# Nanobody variants against a gammaproteobacterial sulfurtransferase

The target is a sulfurtransferase from Gammaproteobacteria.

Target sequence: MTADIAFDAYGFLTDPEAWNEEVAQAIAEKLGLGRLTEDHWNIIGYVREHYLKTGAIHPPEEICHRFHLDKRCIWQLFKGPLELWKVAGLPYPGAEAYTYMADMEPPA

Starting nanobody, numbered sequentially: QVQLVESGGGLVQVGGSLRLSCVVSGSDFRIFSIGWYRQAPGKRREMVADIFRGLPPEYAGSVKGRFTISRDNAKKTSYLQMNNVKPEDTGVYYCRLFAVGEYWGQGTQVTVSS

Predicted starting complex, target first:
């Protein structure tokens, strides 16, 4: 039996194990990102692995630097950290982390 | 069902070389990272080498310069080339990958003899 795919009231996937590439692409289309490129997938996978392993939120600028991309790459590719989190299929991160991601401004 | 099968383990003399392989089957999932961990008796499993897609390989300090990890995305295979092996390299070597989730192989024994 395949588990049902469910999103919470804030639009986050409730079960990270229900995530797959088709789900990620569907979320991306809903967010207006279009077809995900290899740069998108590299970052999505990185964020998923880091969070699922450690529970910590990796800062966007450090991610971009690691992949040798523009320091604003999260905004350029995903429109922001919150959208990245949703596409990566990670659950609601709690009020503090949500506010942190939602209010974060792109670097100058 | 994702399965990881390690091979290439065995007995190797100090200073010698050995090549480990990890074949991933049962899925066409995008593999984000694949790597090698090892566990000596009575010790914790430790990272040896890892490749995250789009990034350079990473190595434990104890193997840097002696071991080389590579991956063949088309064959869904990772290789660990072990050169100039030392007694401390003895242990069970596990393949690990991260895709939709984390997956581990059953391990292959490497024994370095003098």
């Amino acid at each position: 039996m395949t588990a049902d795919i469910a999103f919470d009231a804030y639009g986050f996937l409730t079960d990270p194990e229900a995530w797959n590439e088709e789900v990620a692409q569907a979320i991306a289309e809903k967010l207006g990102l279009g077809r995900l490129t290899e740069d998108h997938w590299n970052i999505i996978g990185y964020v998923r692995e880091h969070y699922l392993k450690t529970g910590a939120i990796h800062p966007p600028e450090e991610i971009c630097h690691r992949f040798h991309l523009d320091k604003r790459c999260i905004w350029q590719l995903f429109k922001g950290p919150l959208e990245l989190w949703k596409v990566a299929g990670l659950p609601y991160p709690g009020a503090e982390a949500y506010t942190y991601m939602a209010d974060m401004e792109p670097p100058a | 069902q994702v399965q990881l099968v390690e091979s290439g383990g065995g007995l190797v003399q100090v200073g010698g070389s050995l090549r480990l392989s990890c074949v991933v089957s049962g899925s066409d999932f995008r593999i984000f990272s694949i790597g090698w961990y090892r566990q000596a008796p009575g010790k914790r499993r430790e990272m040896v080498a890892d490749i995250f897609r789009g990034l350079p390989p990473e190595y434990a300090g104890s193997v840097k310069g002696r071991f080389t990890i590579s991956r063949d995305n088309a064959k869904k295979t990772s290789y660990l080339q072990m050169n100039n092996v030392k007694p401390e390299d003895t242990g069970v070597y596990y393949c690990r990958l991260f895709a939709v989730g984390e997956y581990w192989g059953q391990g292959t024994q490497v024994t370095v003899s003098s």

All structures and outcomes here are computed predictions, and none has been tested experimentally.

## The CDR3 loop beside target W19

The first variant is V100D. In CDR3, V100 rests against target W19 and forms a backbone hydrogen bond to target R48. The calculation favors the substitution, and the variant becomes the parent sequence. D100 makes the same contacts as valine, so they do not explain the gain.

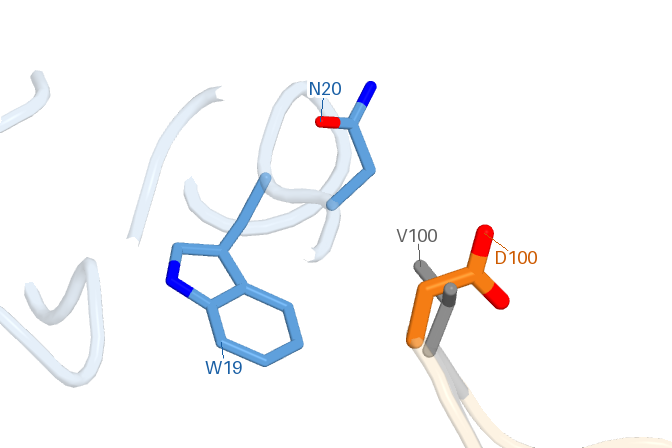
V100D beside target W19 and N20, with the old side chain gray, the new one orange and target residues blue. The close-ups each come from a single predicted structure, whose polar contacts are dashed; some don't hold up in repeat predictions, and the text doesn't count them.

D100S replaces that aspartate, with its W19 contact and R48 bond, by a small neutral residue. By the model, binding is about equally likely, and the parent sequence keeps D100. Serine preserves both interactions, which suggests that a negative charge is not required here.

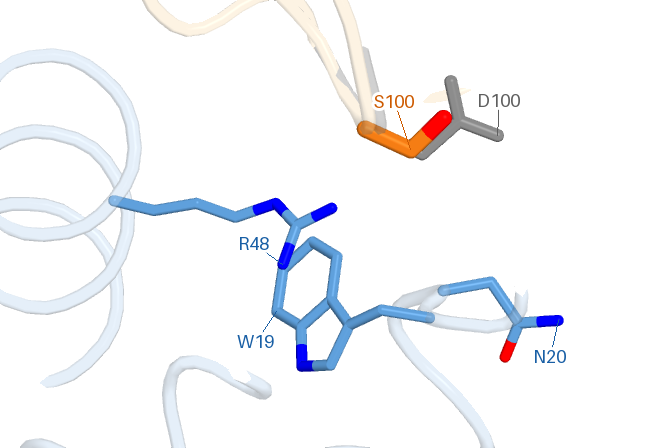
D100S with target W19, N20 and R48.

## Around target W41 and G45

R30Y alters CDR1, where R30 lies against target E21 and W41, bonds to E21 through the backbone and forms salt bridges with target E21 and E38. The variant is expected to be a much weaker binder and is dropped. Y30 still touches E21 and W41, but the salt bridges and backbone bond disappear, as do hydrogen bonds from binder S33 to target E49 and binder Y37 to target K53. In this background, tyrosine apparently brings nothing to offset those losses.

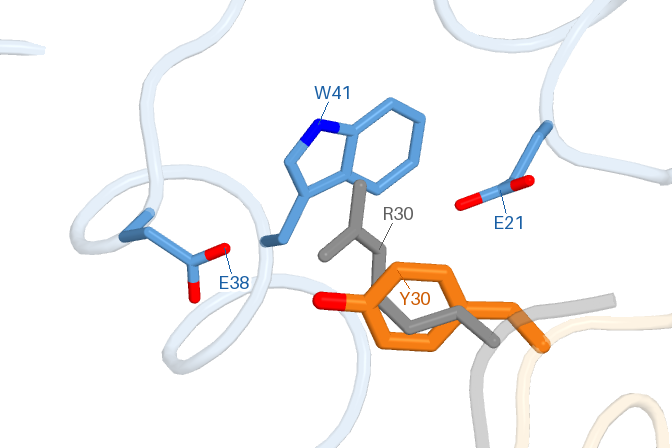
R30Y with target E21, E38 and W41.

F32Y adds a hydroxyl to a CDR1 ring that sits against target W19, W41 and G45. The calculation shows no real preference, so F32 stays. Y32 gains a hydrogen bond to target E21 but leaves W19, and binder R30 loses its backbone bond to E21. These changes may cancel.

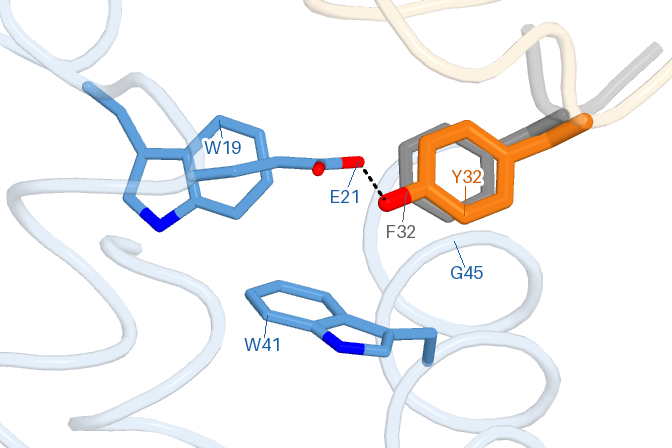
F32Y with target W19, E21, W41 and G45.

In CDR3, F98W enlarges a ring resting on target R48, E49 and L52. This variant is less likely to bind, by the model, and is set aside. W98 adds contact with target K53 and a hydrogen bond to the target G45 backbone, while binder E102 gains a salt bridge to K53. However, binder S33 and Y37 lose their hydrogen bonds, so the larger ring may disturb its neighbors.

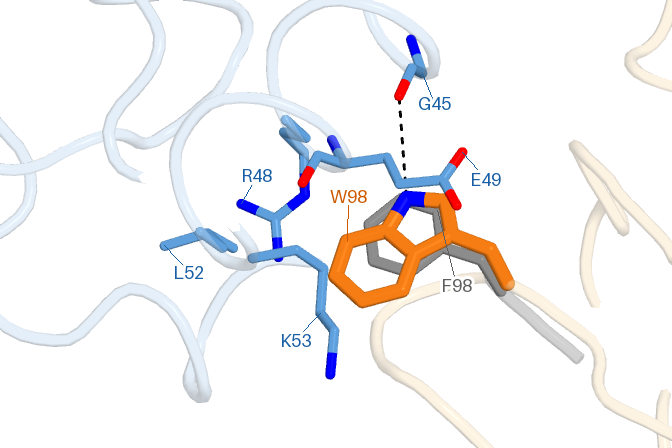
F98W with target G45, R48, E49, L52 and K53.

F32S removes the ring that meets target W19, W41 and G45. The calculation strongly disfavors it, and the parent sequence stands. The nanobody can no longer be placed reliably, probably because serine is too small and polar to cover the tryptophans and the space over glycine.

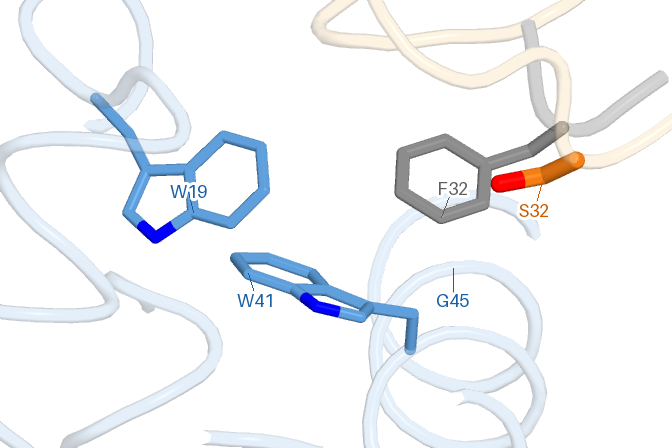
F32S with target W19, W41 and G45.

## The CDR1 and CDR2 loops

F29R+F52H changes both loops. F29 only grazes target E21, while F52 lies against target G45, Y46 and F67. The pair is expected to be a stronger binder and becomes the parent sequence. R29 just brushes target N20 and E21. H52 retains the old ring's contacts and adds a hydrogen bond to the target N42 backbone. A flat ring with a polar nitrogen plausibly suits this spot, though neither substitution is tried alone.

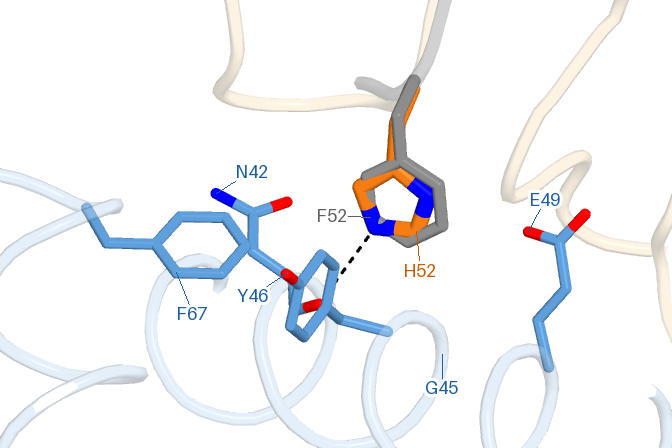
F52H with target N42, G45, Y46, E49 and F67.

Next comes R29H+R30Y+F32Y+D100T. Beforehand, R29 makes only glancing contacts, R30 bridges to target E21 and E38, F32 covers target W19, W41 and G45, and D100 has its backbone bond to target R48. By the model, the combination is more likely to bind, and all four substitutions carry forward.

H29 leans on target N20, and both H29 and Y32 hydrogen-bond to E21. Y32 also keeps the phenylalanine's contacts. Y30 gives up the salt bridges but stays against E21 and target W41, this time retaining the backbone bond. T100 touches W19 and N20 and still bonds to R48. Since R30Y alone was strongly disfavored and F32Y alone was neutral, context evidently matters. The hydrogen bonds around E21 may compensate for the lost charge pairing, but no single substitution can be credited.

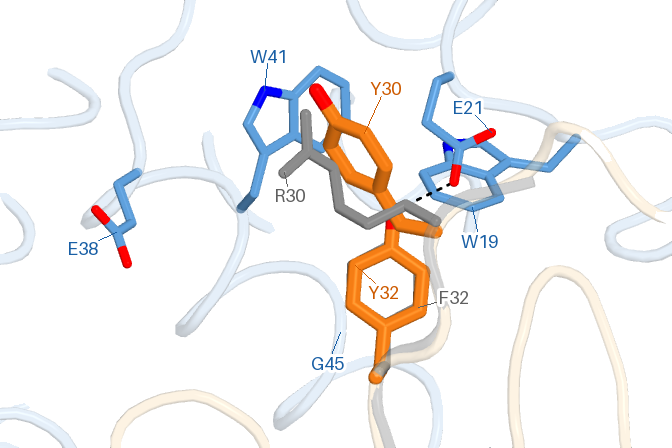
F32Y and R30Y with target W19, E21, E38, W41 and G45.

D28S changes a CDR1 residue with no persistent target contact. Expected binding is essentially unchanged, and D28 is retained. Serine makes no lasting contact either, consistent with a position outside the interface.

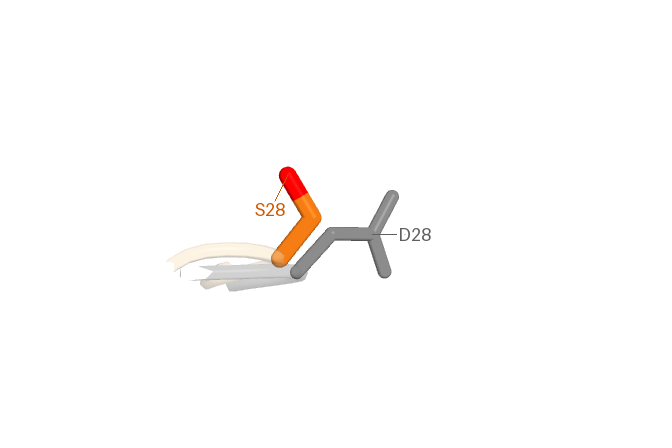
D28S, with no target residue near enough to be drawn.

## Along the target helix from N42 to E49

Y30I+R53K+R96Y+F98D spans all three loops. Y30 contacts target E21 and W41, R53 touches and hydrogen-bonds to target N42, R96 forms a salt bridge with target E49, and F98 rests on target R48, E49 and L52. The variant is far less likely to bind, by the model, and is discarded. No dependable binding geometry emerges. Removing a positive charge and adding a negative one near E49 could be costly, although the other substitutions may contribute.

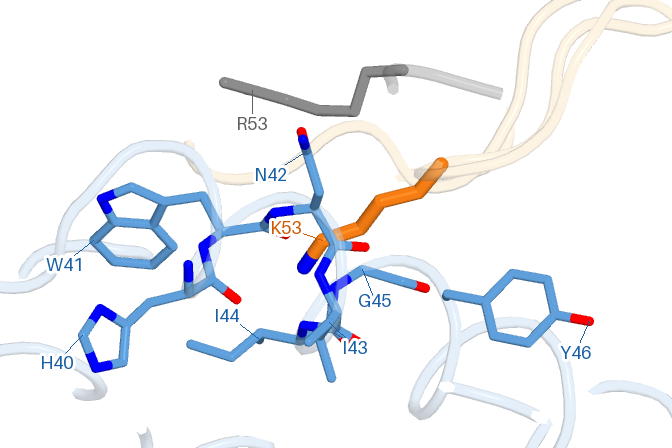
R53K with target H40 through Y46, the variant overlaid on the parent sequence's pose.

In S33A+H52R+R53K+F98Y, the outgoing S33 hydrogen-bonds to target E49, H52 and R53 both bond to target N42, and F98 lies over target R48, E49 and L52. A much weaker binder is expected, so the parent sequence is unchanged. The nanobody's placement becomes uncertain. Alanine cannot make the serine's side-chain bond, and arginine may fit poorly where a compact ring sat, but the effects cannot be separated.

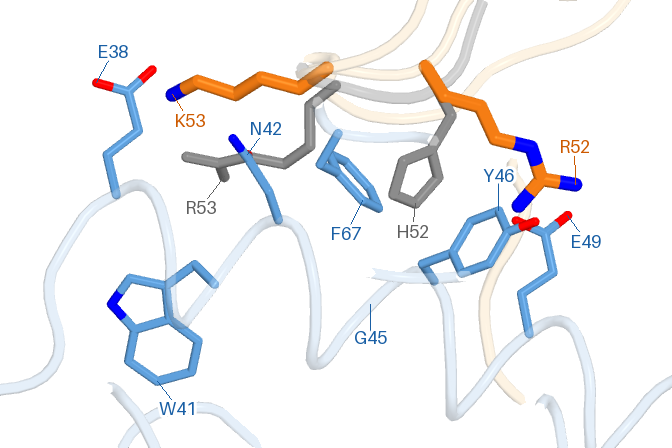
H52R and R53K with target E38, W41, N42, G45, Y46, E49 and F67, the variant overlaid on the parent sequence's pose.

R96K swaps one positive residue for another at the salt bridge to target E49. It is heavily disfavored by the calculation and is not kept. K96 finds no stable partner, the nanobody shifts, and binder H52 loses its N42 bond and its contacts with target G45 and F67. Charge alone seems insufficient, and arginine's reach and broad guanidinium group probably help fix the orientation.

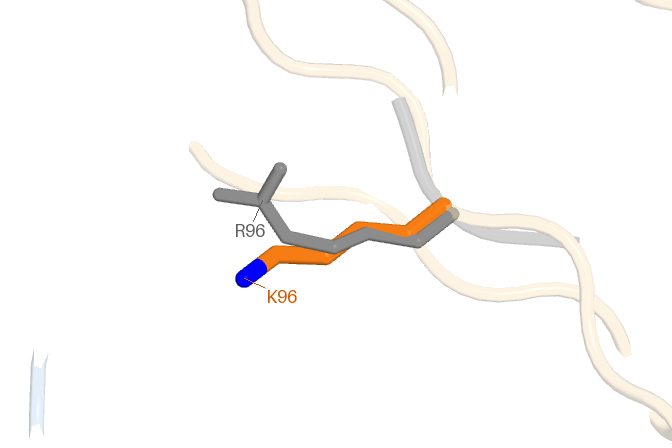
R96K, with the parent sequence overlaid on the new pose and no target residue near enough to be drawn.

## Aromatic contacts across the interface

Y32F+R53H+L55F+T100S replaces Y32, bonded to target E21; R53, bonded to target N42; L55, nestled against target Y46, R66 and F67; and T100, beside target W19 and N20. The model makes binding far less likely, and the variant is dropped. It yields no trustworthy complex. F32 and S100 were tolerated earlier, which casts suspicion on R53H or L55F, though the current CDR1 may depend on the Y32 hydroxyl.

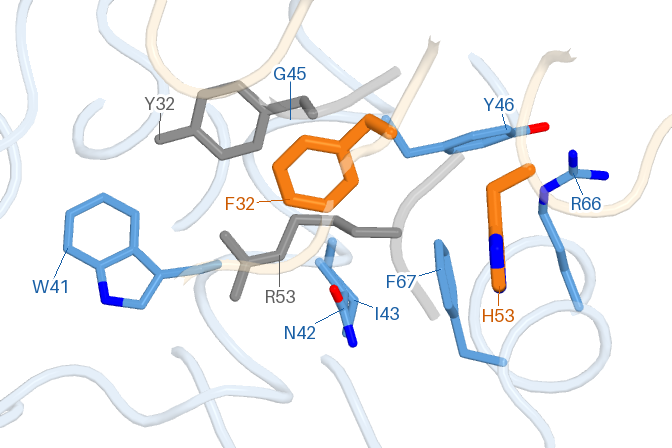
Y32F and R53H with target W41, N42, I43, G45, Y46, R66 and F67.

Y30F+F98V changes the rings that meet target E21 and W41 (Y30) and target R48, E49 and L52 (F98). This pair is expected to be a far weaker binder and is not adopted. The model settles on no clear arrangement. Valine probably covers too little of the helix, but the missing tyrosine hydroxyl could also matter.

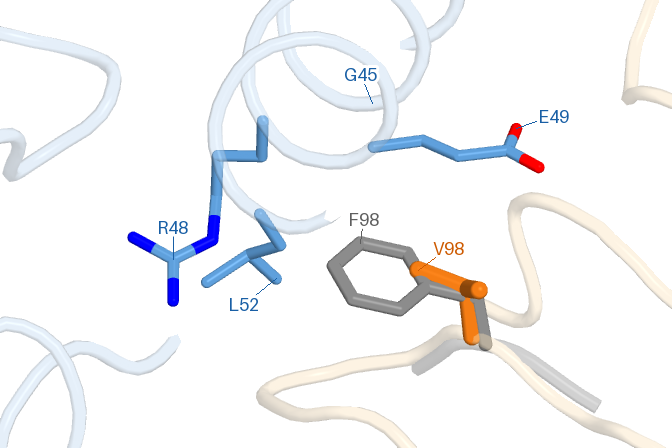
F98V with target G45, R48, E49 and L52.

H29Y replaces the histidine that touches target N20 and hydrogen-bonds to target E21. The calculation disfavors it by a wide margin, leaving H29 in place. Y29 holds no steady contact, binder Y30 loses its backbone bond to E21, and binder R53 no longer rests against target N42. The longer tyrosine may be unable to reproduce histidine's bonding geometry.

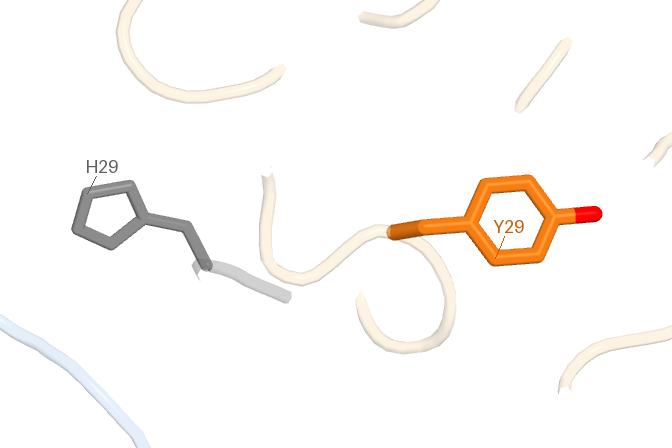
H29Y, with the parent sequence overlaid on the new pose and no target residue near enough to be drawn.

Y32L+L55A removes the ring that covers target W19, W41 and G45 and bonds to target E21, and trims the leucine against target Y46, R66 and F67. By the model, binding is much less likely, so neither is kept. No convincing docked structure results. Lost hydrophobic coverage at either site is a plausible cause.

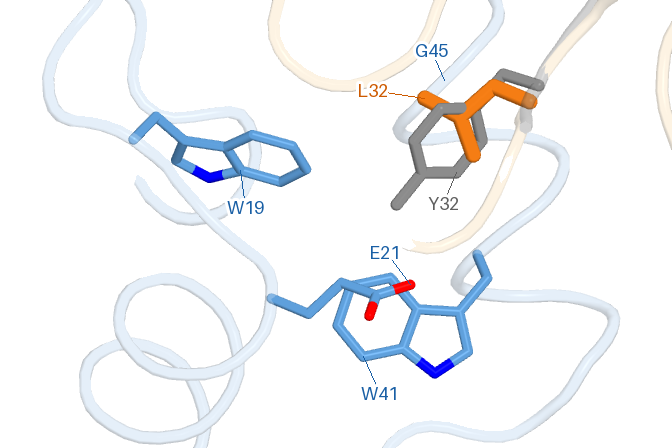
Y32L with target W19, E21, W41 and G45.

## What this target wants from a binder

The best design carries F29H+R30Y+F32Y+F52H+V100T relative to the start. It is expected to be a far stronger binder, and its interface is predicted with confidence.

Final sequence: QVQLVESGGGLVQVGGSLRLSCVVSGSDHYIYSIGWYRQAPGKRREMVADIHRGLPPEYAGSVKGRFTISRDNAKKTSYLQMNNVKPEDTGVYYCRLFATGEYWGQGTQVTVSS

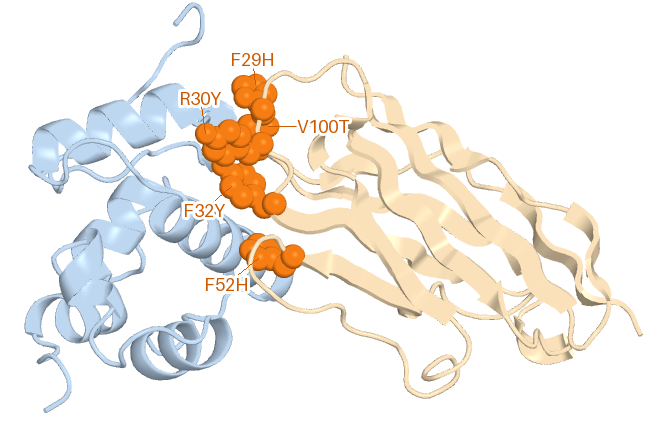
The final complex, with the target pale blue, the nanobody pale orange and side chains that differ from the start as orange spheres.

The predictions favor an aromatic ring at binder position 32 over target W19, W41 and G45, with hydrogen bonds to target E21 from binder H29, Y32 and the Y30 backbone. On the target helix, they favor arginine at binder position 96 to pair with E49 and phenylalanine at 98 against R48, E49 and L52. Binder H52 offers both a ring and a bond to the target N42 backbone. Binder S33, R53 and L55 complete the interface, though they are never changed alone. Binder position 100 accepts several small polar residues, and position 28 is indifferent between aspartate and serine.

The calculations argue against serine at binder position 32, lysine at 96, tryptophan at 98 and tyrosine at 29. They also warn against giving up the binder's R30 salt bridges in isolation, since tyrosine there is favored only alongside other substitutions.